Reading a protein interface on a cyanobacterial transposase, one replacement at a time

The target is a transposase family protein from Cyanophyceae; the sequence used here may be just one domain of it.

Target sequence: MLSIDRVLRQDRLLRALTGLKRKAFEALLPRFSAVYQQRLLNRPRQRAIGGGRKSRLHRPQDKLFYILFYFKCYPTFDVAGVLFNIDRSQACTWMHRLQPILEAAFGEHLVLTRAQTG

The binder is a minibinder of 92 residues, and this is where it begins.

Starting design: MEEEIIKKHDELVKKILRALKEGDLEEAKKDFDELLKFLREVKKKNPKLFRRLGFNFAQRLLNRAADDDDLDEEEAELIYYILRKVFKLLKE

The two are predicted to dock like this:
């Protein structure tokens, strides 16, 4: 089973498993979280993945890591299920839910970060 | 077939990143137009692989932007333009 916390603490593992350097991952995370929350508010009837108990991907960084890992490594949903200790169907559902959020976050993150820095 | 596509994608991405590193923004734009045409063709044939390659390119651009503390405004604007075009394609 994959330890997300250990990966997130080690710059080399973070890059290997997500394709992003720490600086890029940490800059993207707030925007990803904001887009996720915005879309959650627009669709409040969505059930929590995992049947209401605390999900394996409950933190924003868990969700961002999952979807970046999926596109970096392209595990089958069975493999993702083993690595993240979730059902194959949950692995598929997380990918489909998180993919459009990642896409929106990429497009908006760089513009906001540079405008605020400059 | 898939391996050839991945290799071609990597070559095209490397051209763009090299042009950006050398400050040749006109070459980077030209190289991006070539990559965009290629990705559109991949999208028609293999949508799953297309999404992998599109995100791979986006990740490499984000890393480029994060690595350069002194990223000038013109390069930053080009990178943002490129990312918006790629995400529009991924969204279609």
């Amino acid at each position: 089973m994959l330890s997300i916390d250990r990966v997130l603490r080690q710059d080399r593992l973070l890059r290997a498993l997500t394709g992003l350097k720490r600086k890029a991952f940490e800059a993207l995370l707030p925007r990803f979280s904001a887009v996720y929350q915005q879309r959650l508010l627009n669709r409040p009837r969505q059930r929590a993945i995992g049947g209401g108990r605390k999900s394996r991907l409950h933190r924003p960084q868990d969700k961002l890591f999952y979807i970046l890992f999926y596109f970096k490594c392209y595990p089958t949903f069975d493999v993702a299920g083993v690595l993240f200790n979730i059902d194959r169907s949950q692995a598929c559902t997380w990918m489909h839910r998180l993919q459009p959020i990642l896409e929106a976050a990429f497009g908006e993150h760089l513009v906001l970060t540079r405008a605020q820095t400059g | 077939m898939e391996e050839e596509i991945i290799k071609k994608h990597d070559e095209l991405v490397k051209k763009i990143l090299r042009a950006l590193k050398e400050g040749d923004l006109e070459e980077a734009k030209k190289d991006f137009d070539e990559l965009l045409k290629f990705l559109r063709e991949v999208k028609k044939k293999n949508p799953k692989l297309f999404r992998r390659l599109g995100f791979n390119f986006a990740q490499r651009l984000l890393n480029r932007a994060a690595d350069d503390d002194d990223l000038d405004e013109e390069e930053a604007e080009l990178i943002y333009y490129i990312l918006r075009k790629v995400f529009k394609l991924l969204k279609e």

Both the structures and the verdicts below are a prediction model's opinion of the interface; nothing here was measured at the bench.

The starting design sits on the target mainly through its helices 3 and 4. On helix 3, Phe55 and Leu62 lie against a greasy patch that includes the target's Phe71, Phe106 and Leu110. Further along, Asn63 hydrogen-bonds to the target's backbone at Gly19 and Lys21, and Asp67 forms a salt bridge with Lys21. Helix 4 adds Tyr80, Leu83 and Phe87, which reach Val111, Leu110 and Phe106 respectively. Each design below changes the incumbent, meaning the best design so far.

Q: Three helix 3 positions change together here. In the incumbent, Phe55 touches the target's Phe71, Gln99, Leu102, Glu103 and Phe106, Leu62 touches Phe106 and Leu110, and Asn63 hydrogen-bonds to the backbone of Gly19 and Lys21. Would swapping the incumbent for the F55L + L62V + N63E variant improve predicted binding?

A: No, it is a large predicted setback, and the incumbent stays. The model no longer settles on a placement, so new contacts can't be read. Two greasy side chains shrink and an acid replaces an amide, but the design can't say which replacement matters most.

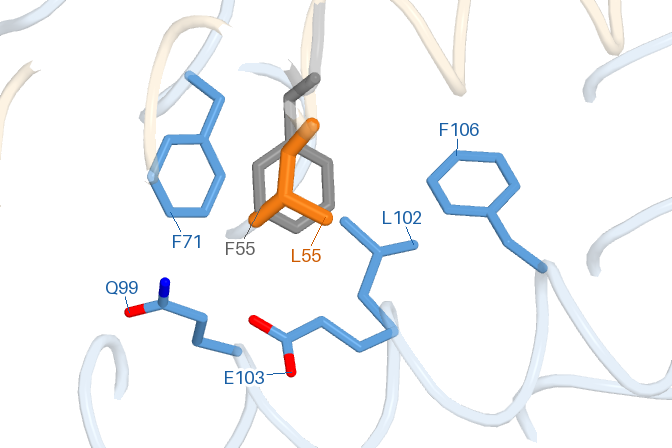
F55L with the old side chain in gray, the new one in orange and the target's Phe71, Gln99, Leu102, Glu103 and Phe106 in blue. These views use one predicted model apiece and draw its polar contacts as dashes; the text goes by what most predictions agree on, which may be fewer bonds.

Q: Tyr80, on helix 4, rests against the target's Val111. Does Y80Q render the binder less effective at binding the target?

A: No; the prediction is equally effective, so the incumbent stays. Gln80 now touches Leu110 instead, and the binder's Arg51 picks up a hydrogen bond to Gln99. One modest contact seems to have been exchanged for another.

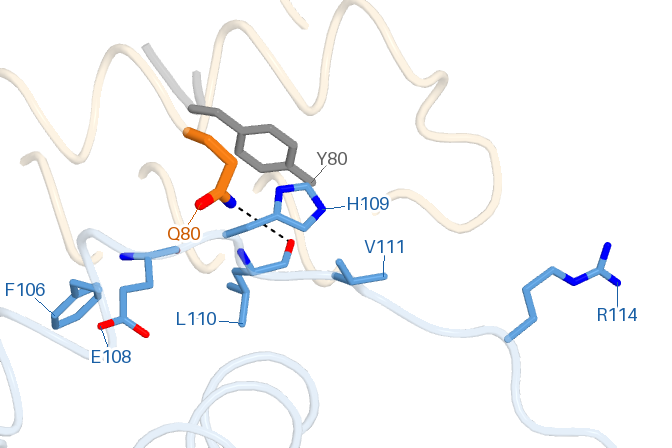
Y80Q beside the target's Phe106, Glu108, His109, Leu110, Val111 and Arg114.

Q: Leu62 and Asn63 have the contacts described above, while Phe87 on helix 4 touches the target's Glu103, Phe106 and Gly107. Is there any binding benefit from L62R + N63L + F87L?

A: None. It's a liability by a wide margin in the prediction, and the incumbent is kept. Again the placement is too uncertain to read contacts from. Putting a charge where Leu62 met Phe106 and Leu110 is a plausible problem, but the three replacements can't be separated.

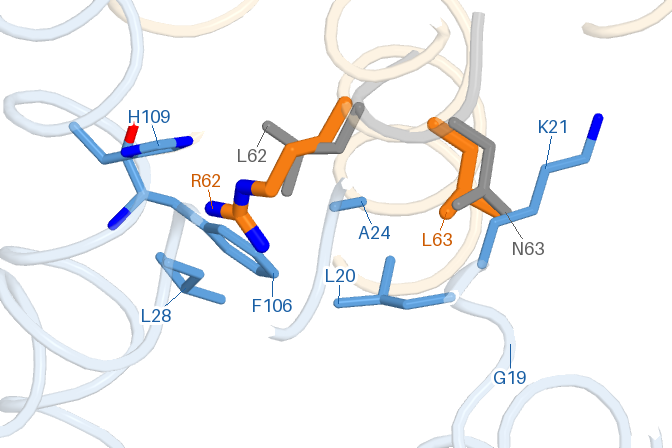
N63L and L62R, with the variant laid onto the earlier design's pose, near the target's Gly19, Leu20, Lys21, Ala24, Leu28, Phe106 and His109.

Q: Asn63 changes again, this time with two loop residues, Asp68 and Leu71, that only graze the target's Arg114. Does N63D + D68F + L71F weaken binding?

A: Yes, it is predicted to, and the incumbent stays. No dependable placement emerges. Asn63 had by far the most contact to lose, which makes N63D a natural suspect, though the two added aromatic rings could also contribute.

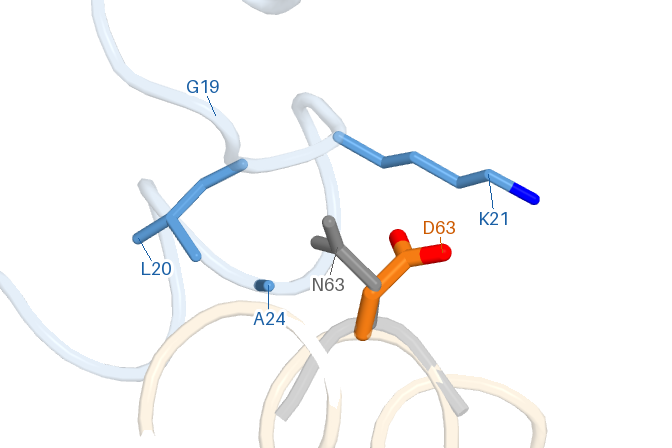
N63D, with the variant laid onto the earlier design's pose, near the target's Gly19, Leu20, Lys21 and Ala24.

Q: Arg52, on helix 3, lies against the target's Tyr74. Would swapping the incumbent for the R52W variant improve the predicted binding?

A: No, a predicted setback, so the incumbent is unchanged. The model gives no trustworthy view of Trp52's contacts. A bulky, uncharged ring may simply be a poor substitute for arginine's long, charged side chain here.

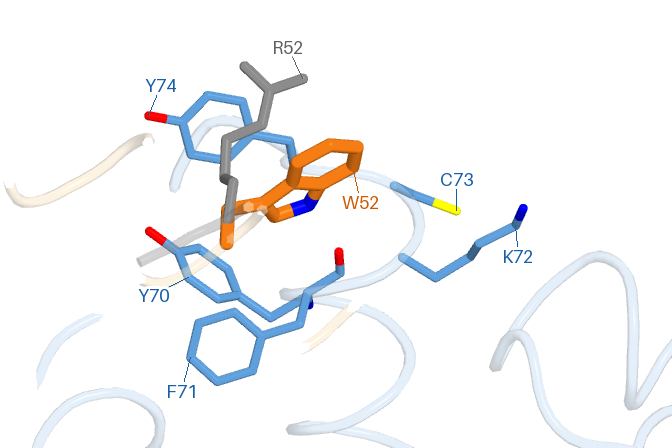
R52W near the target's Tyr70, Phe71, Lys72, Cys73 and Tyr74.

Q: Gln59, on helix 3, hydrogen-bonds to the backbone of the target's Thr18 and touches Leu20. Does Q59I render the binder less effective at binding the target?

A: No, more effective, according to the prediction, and this design becomes the incumbent. Ile59 gives up the hydrogen bond but touches Gly19 and Leu20. A greasy side chain probably suits Leu20 better than a polar one.

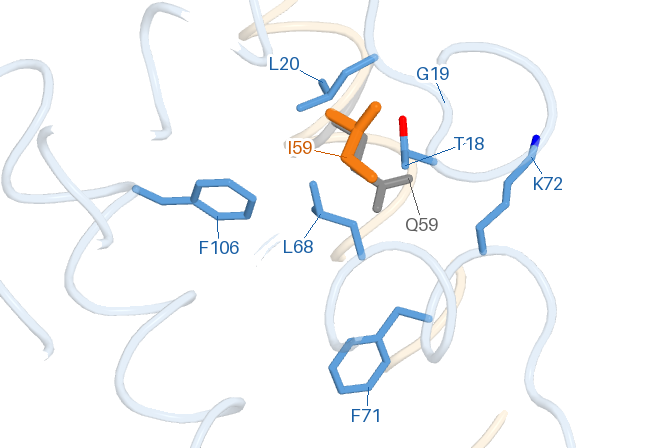
Q59I near the target's Thr18, Gly19, Leu20, Leu68, Phe71, Lys72 and Phe106.

Q: Asn63 is now changed alone. It still hydrogen-bonds to the backbone of the target's Gly19 and Lys21 and touches Leu20 and Lys21. Is there any binding benefit from N63Q?

A: None. It's a large predicted liability, and the incumbent holds. The placement becomes unreliable. Glutamine carries the same amide on a longer side chain, so the likely lesson is that size matters here as well as polarity.

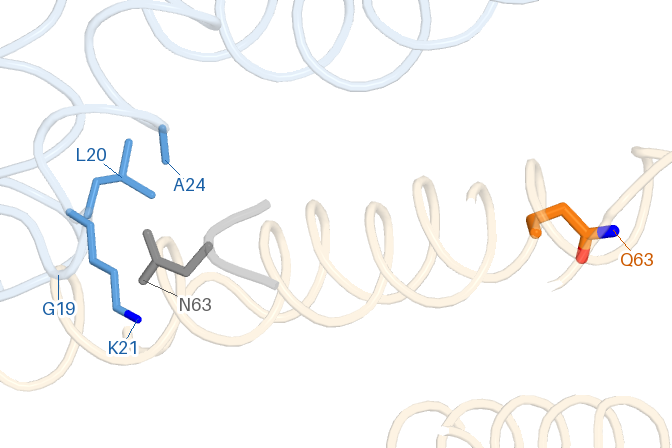
N63Q, with the variant laid onto the earlier design's pose, near the target's Gly19, Leu20, Lys21 and Ala24.

Q: Leu90, near the end of helix 4, has no lasting contact with the target in the incumbent. Does L90M weaken binding?

A: No, predicted binding looks unaffected, and the incumbent stays. Met90 has no lasting contact either, although Tyr80 loses its touch on Leu110. One greasy side chain replacing another away from the interface would be expected to change little.

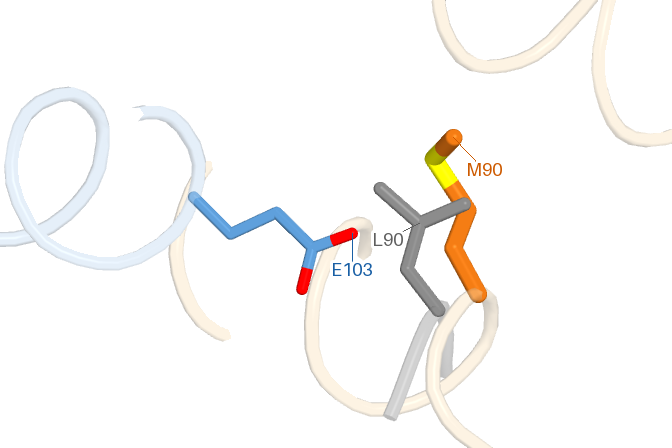
L90M, with the target's Glu103 drawn.

Q: Asp67, on helix 3, forms a salt bridge with the target's Lys21. Would swapping the incumbent for the D67E variant improve predicted binding?

A: No, it's a lateral change in the prediction, and the incumbent stays. Glu67 keeps the salt bridge and the contact with Lys21. The acid's negative charge probably matters more than its exact length.

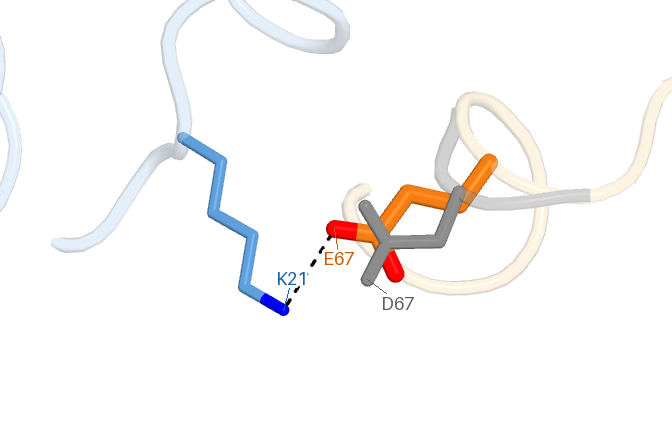
D67E beside the target's Lys21.

Q: Glu77, on helix 4, makes no lasting contact with the target. Does E77A render the binder less effective at binding the target?

A: No, more effective, the model predicts, and this design becomes the incumbent. Ala77 makes no lasting contact either. The whole pose shifts, and Tyr80 trades Leu110 for the target's Arg31. These contacts don't explain the gain.

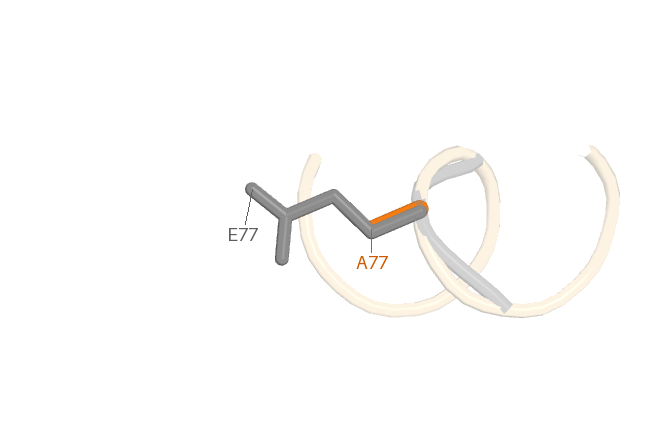
E77A, with the old binder laid onto the new pose; no target residue is close enough to be drawn.

Q: On helix 3, Ala66 makes a backbone hydrogen bond to the target's Lys23 and touches Lys23 and Ala24. On helix 4, Ala76 has no lasting contact and Leu83 touches Phe106. Is there any binding benefit from A66F + A76K + L83N?

A: Yes, a predicted benefit, and the trio is carried forward. Phe66 reaches Lys23, Ala24 and Ala27, Lys76 stays free of the target, and Asn83 keeps Phe106. Gly23, Leu25 and Glu26 of the binder now meet the target's Arg114 and Leu112, while Asp69 loses its salt bridge with Lys23. Phe66's larger greasy surface is a plausible help, but the credit can't be divided.

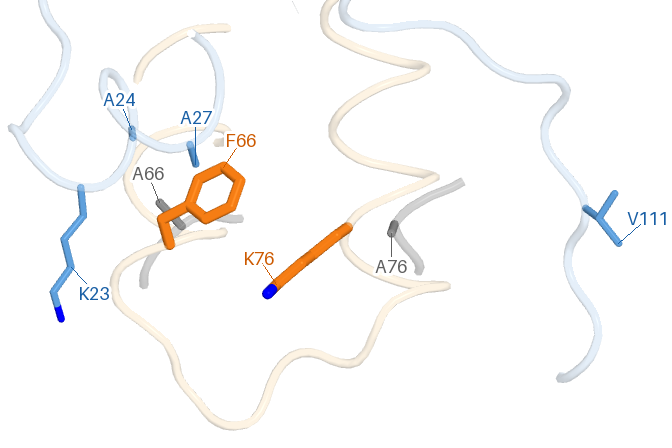
A66F and A76K near the target's Lys23, Ala24, Ala27 and Val111.

Q: In the new incumbent, Phe55 touches the target's Thr18, Phe71 and Lys72. Does F55R weaken binding?

A: Yes, it does, by a large predicted margin, so the incumbent stays. Arg55 touches Tyr70 and Phe71 and hydrogen-bonds to Gln99, but the pose shifts and the contacts from Gly23, Leu25 and Glu26 vanish. A charged side chain is probably a poor stand-in for an aromatic ring at this greasy spot.

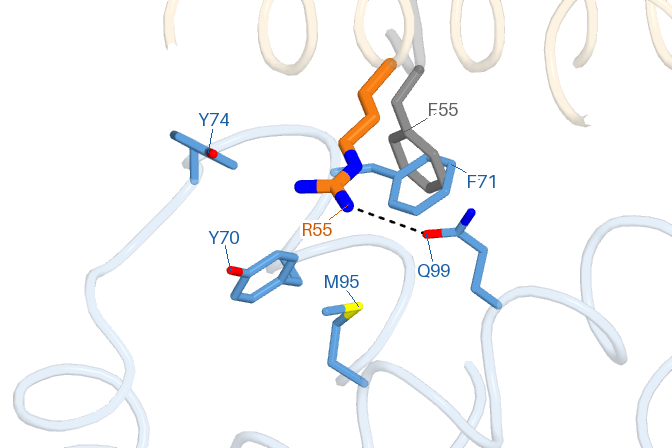
F55R, with the old binder laid onto the new pose, near the target's Tyr70, Phe71, Tyr74, Met95 and Gln99.

Q: Leu62 now touches the target's Leu20 and Phe106. On helix 4, Glu74 touches Leu112 and hydrogen-bonds to Thr113 and to the backbone of Thr113 and Arg114, while Leu90 touches Phe71 and Tyr74 and makes a backbone hydrogen bond to Tyr74. Would swapping the incumbent for the L62A + E74A + L90I variant improve predicted binding?

A: No, a large predicted setback; the incumbent remains. The model can't place the variant with any assurance. Removing Glu74's polar side chain and trimming Leu62 both forfeit possible contacts, but their shares can't be told apart.

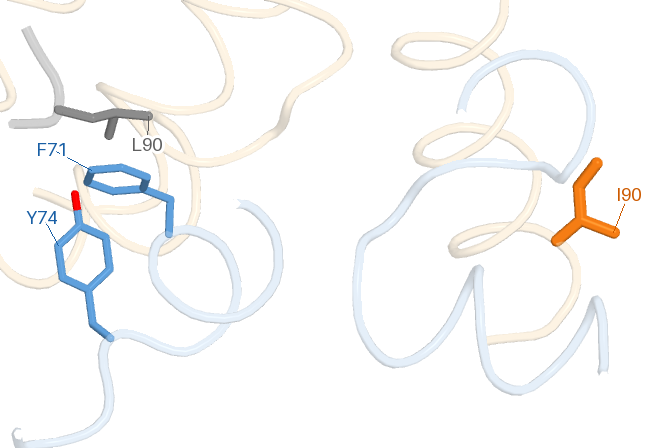
L90I, with the variant laid onto the earlier design's pose, near the target's Phe71 and Tyr74.

Q: Asn83, on helix 4, touches the target's Phe106. Does N83H render the binder less effective at binding the target?

A: Yes, much less effective in the prediction, and the incumbent stays. His83 touches both Phe106 and Leu110, so its own contacts don't explain the drop. The pose shifts, however, and Gly23, Leu25 and Glu26 lose their contacts; the larger ring may disturb the fit.

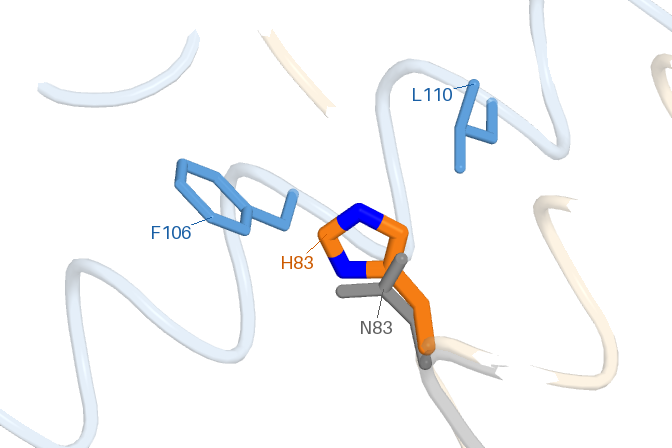
N83H, with the old binder laid onto the new pose, near the target's Phe106 and Leu110.

Q: Leu25, on helix 2, touches the target's Leu112 and Arg114. Is there any binding benefit from L25H?

A: None. It's a predicted liability, and the incumbent stays. His25 finds no lasting contact, and nearby Gly23, Glu26 and Lys29 lose theirs too. A more polar ring is probably a weaker partner for Leu112.

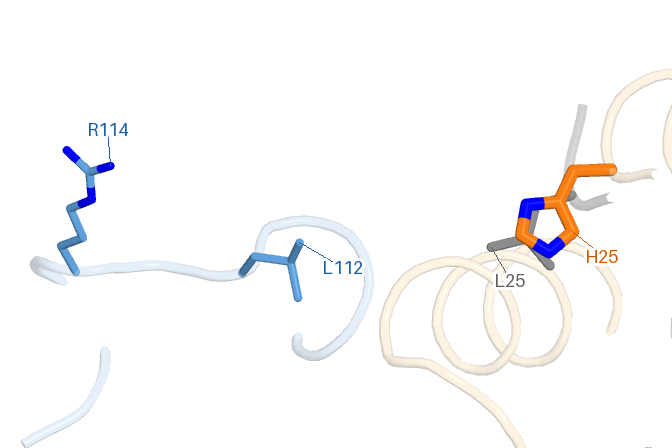
L25H near the target's Leu112 and Arg114.

Q: Leu62, which touches the target's Leu20 and Phe106, is now changed alone. Does L62A weaken binding?

A: Yes, it does, and the predicted loss is large; the incumbent stays. Ala62 still touches Phe106 but not Leu20. The pose shifts and the contacts from Gly23, Leu25 and Glu26 disappear. Alanine is probably too small to fill leucine's place.

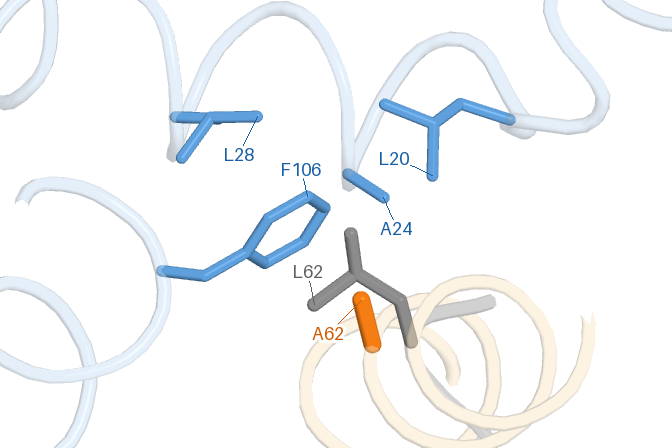
L62A near the target's Leu20, Ala24, Leu28 and Phe106.

Q: Phe66, on helix 3, touches the target's Lys23, Ala24 and Ala27. Would swapping the incumbent for the F66L variant improve predicted binding?

A: No, a large predicted setback, so the incumbent is kept. Leu66 touches Ala24, Ala27 and His109 but loses Lys23, and with a shifted pose the helix 2 contacts go as well. The smaller, non-aromatic side chain likely fills the space less well.

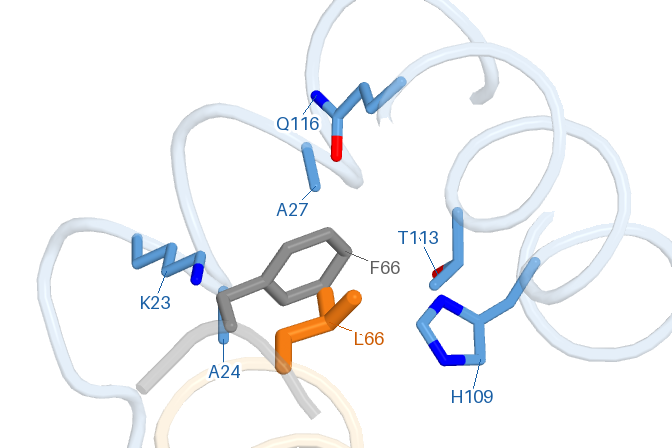
F66L near the target's Lys23, Ala24, Ala27, His109, Thr113 and Gln116.

Q: Phe55 touches the target's Thr18, Phe71 and Lys72. On helix 4, Tyr81 touches Leu110, and Arg84 touches Glu103, Phe106 and Gly107. Does F55M + Y81F + R84K render the binder less effective at binding the target?

A: Yes, far less effective, the model predicts, and the incumbent stands. Met55 touches Phe71, Leu102 and Glu103, but Phe81 and Lys84 have no lasting contact, and the pose is a different one. Losing the ring at 55 may hurt, though the three replacements can't be untangled.

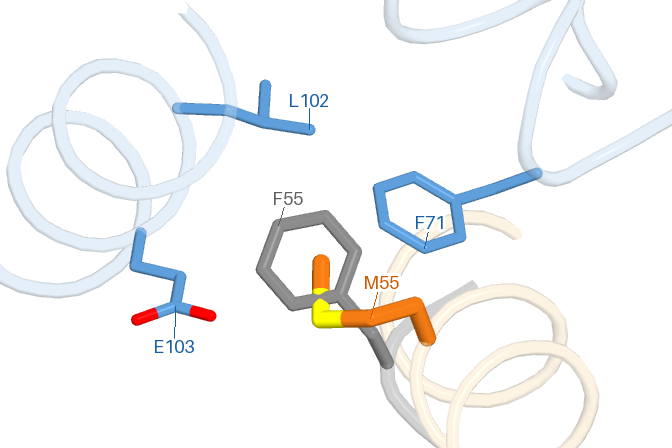
F55M, with the old binder laid onto the new pose, near the target's Phe71, Leu102 and Glu103.

The best design overall carries Q59I, E77A and A66F + A76K + L83N, and is predicted to bind far better than the starting design.

Final design: MEEEIIKKHDELVKKILRALKEGDLEEAKKDFDELLKFLREVKKKNPKLFRRLGFNFAIRLLNRAFDDDDLDEEEKALIYYINRKVFKLLKE

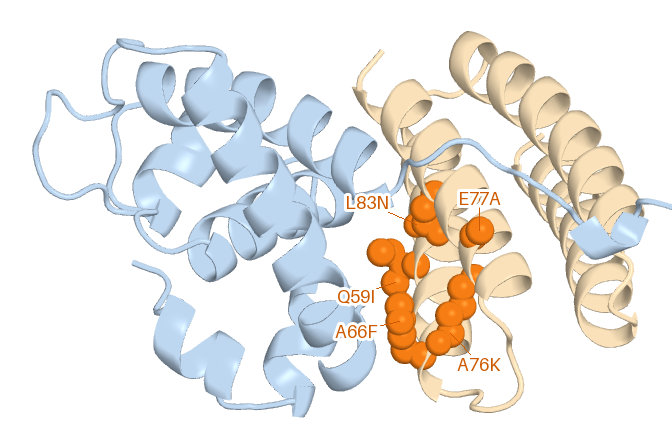
The whole final complex, with the target in pale blue, the binder in pale orange and the side chains that differ from the start as orange spheres.

What does this target want from a binder? The predictions favor a greasy helix 3 with a few exact polar contacts. Position 55 wants an aromatic ring by Phe71: arginine alone fails there, and leucine and methionine fail in company. Position 62 wants leucine's bulk, since alanine alone is costly. Position 59 favors isoleucine over glutamine beside Leu20. Position 66 favors phenylalanine over leucine in the final design, although its gain over alanine came with two other replacements.

Position 63 wants asparagine for the backbone at Gly19 and Lys21; even glutamine is predicted to fail. Position 67 wants an acid for Lys21, and either length serves. Arg52 is better kept than traded for tryptophan. On helix 4, position 83 favors asparagine over histidine, position 80 tolerates glutamine, at least in the starting design, and removing the charge at 77 helps for reasons the contacts don't show. On helix 2, Leu25 should stay greasy to meet Leu112. Avoid charge or lost bulk in the greasy core, and be wary of replacements that shift the pose, because the helix 2 contacts are easily lost.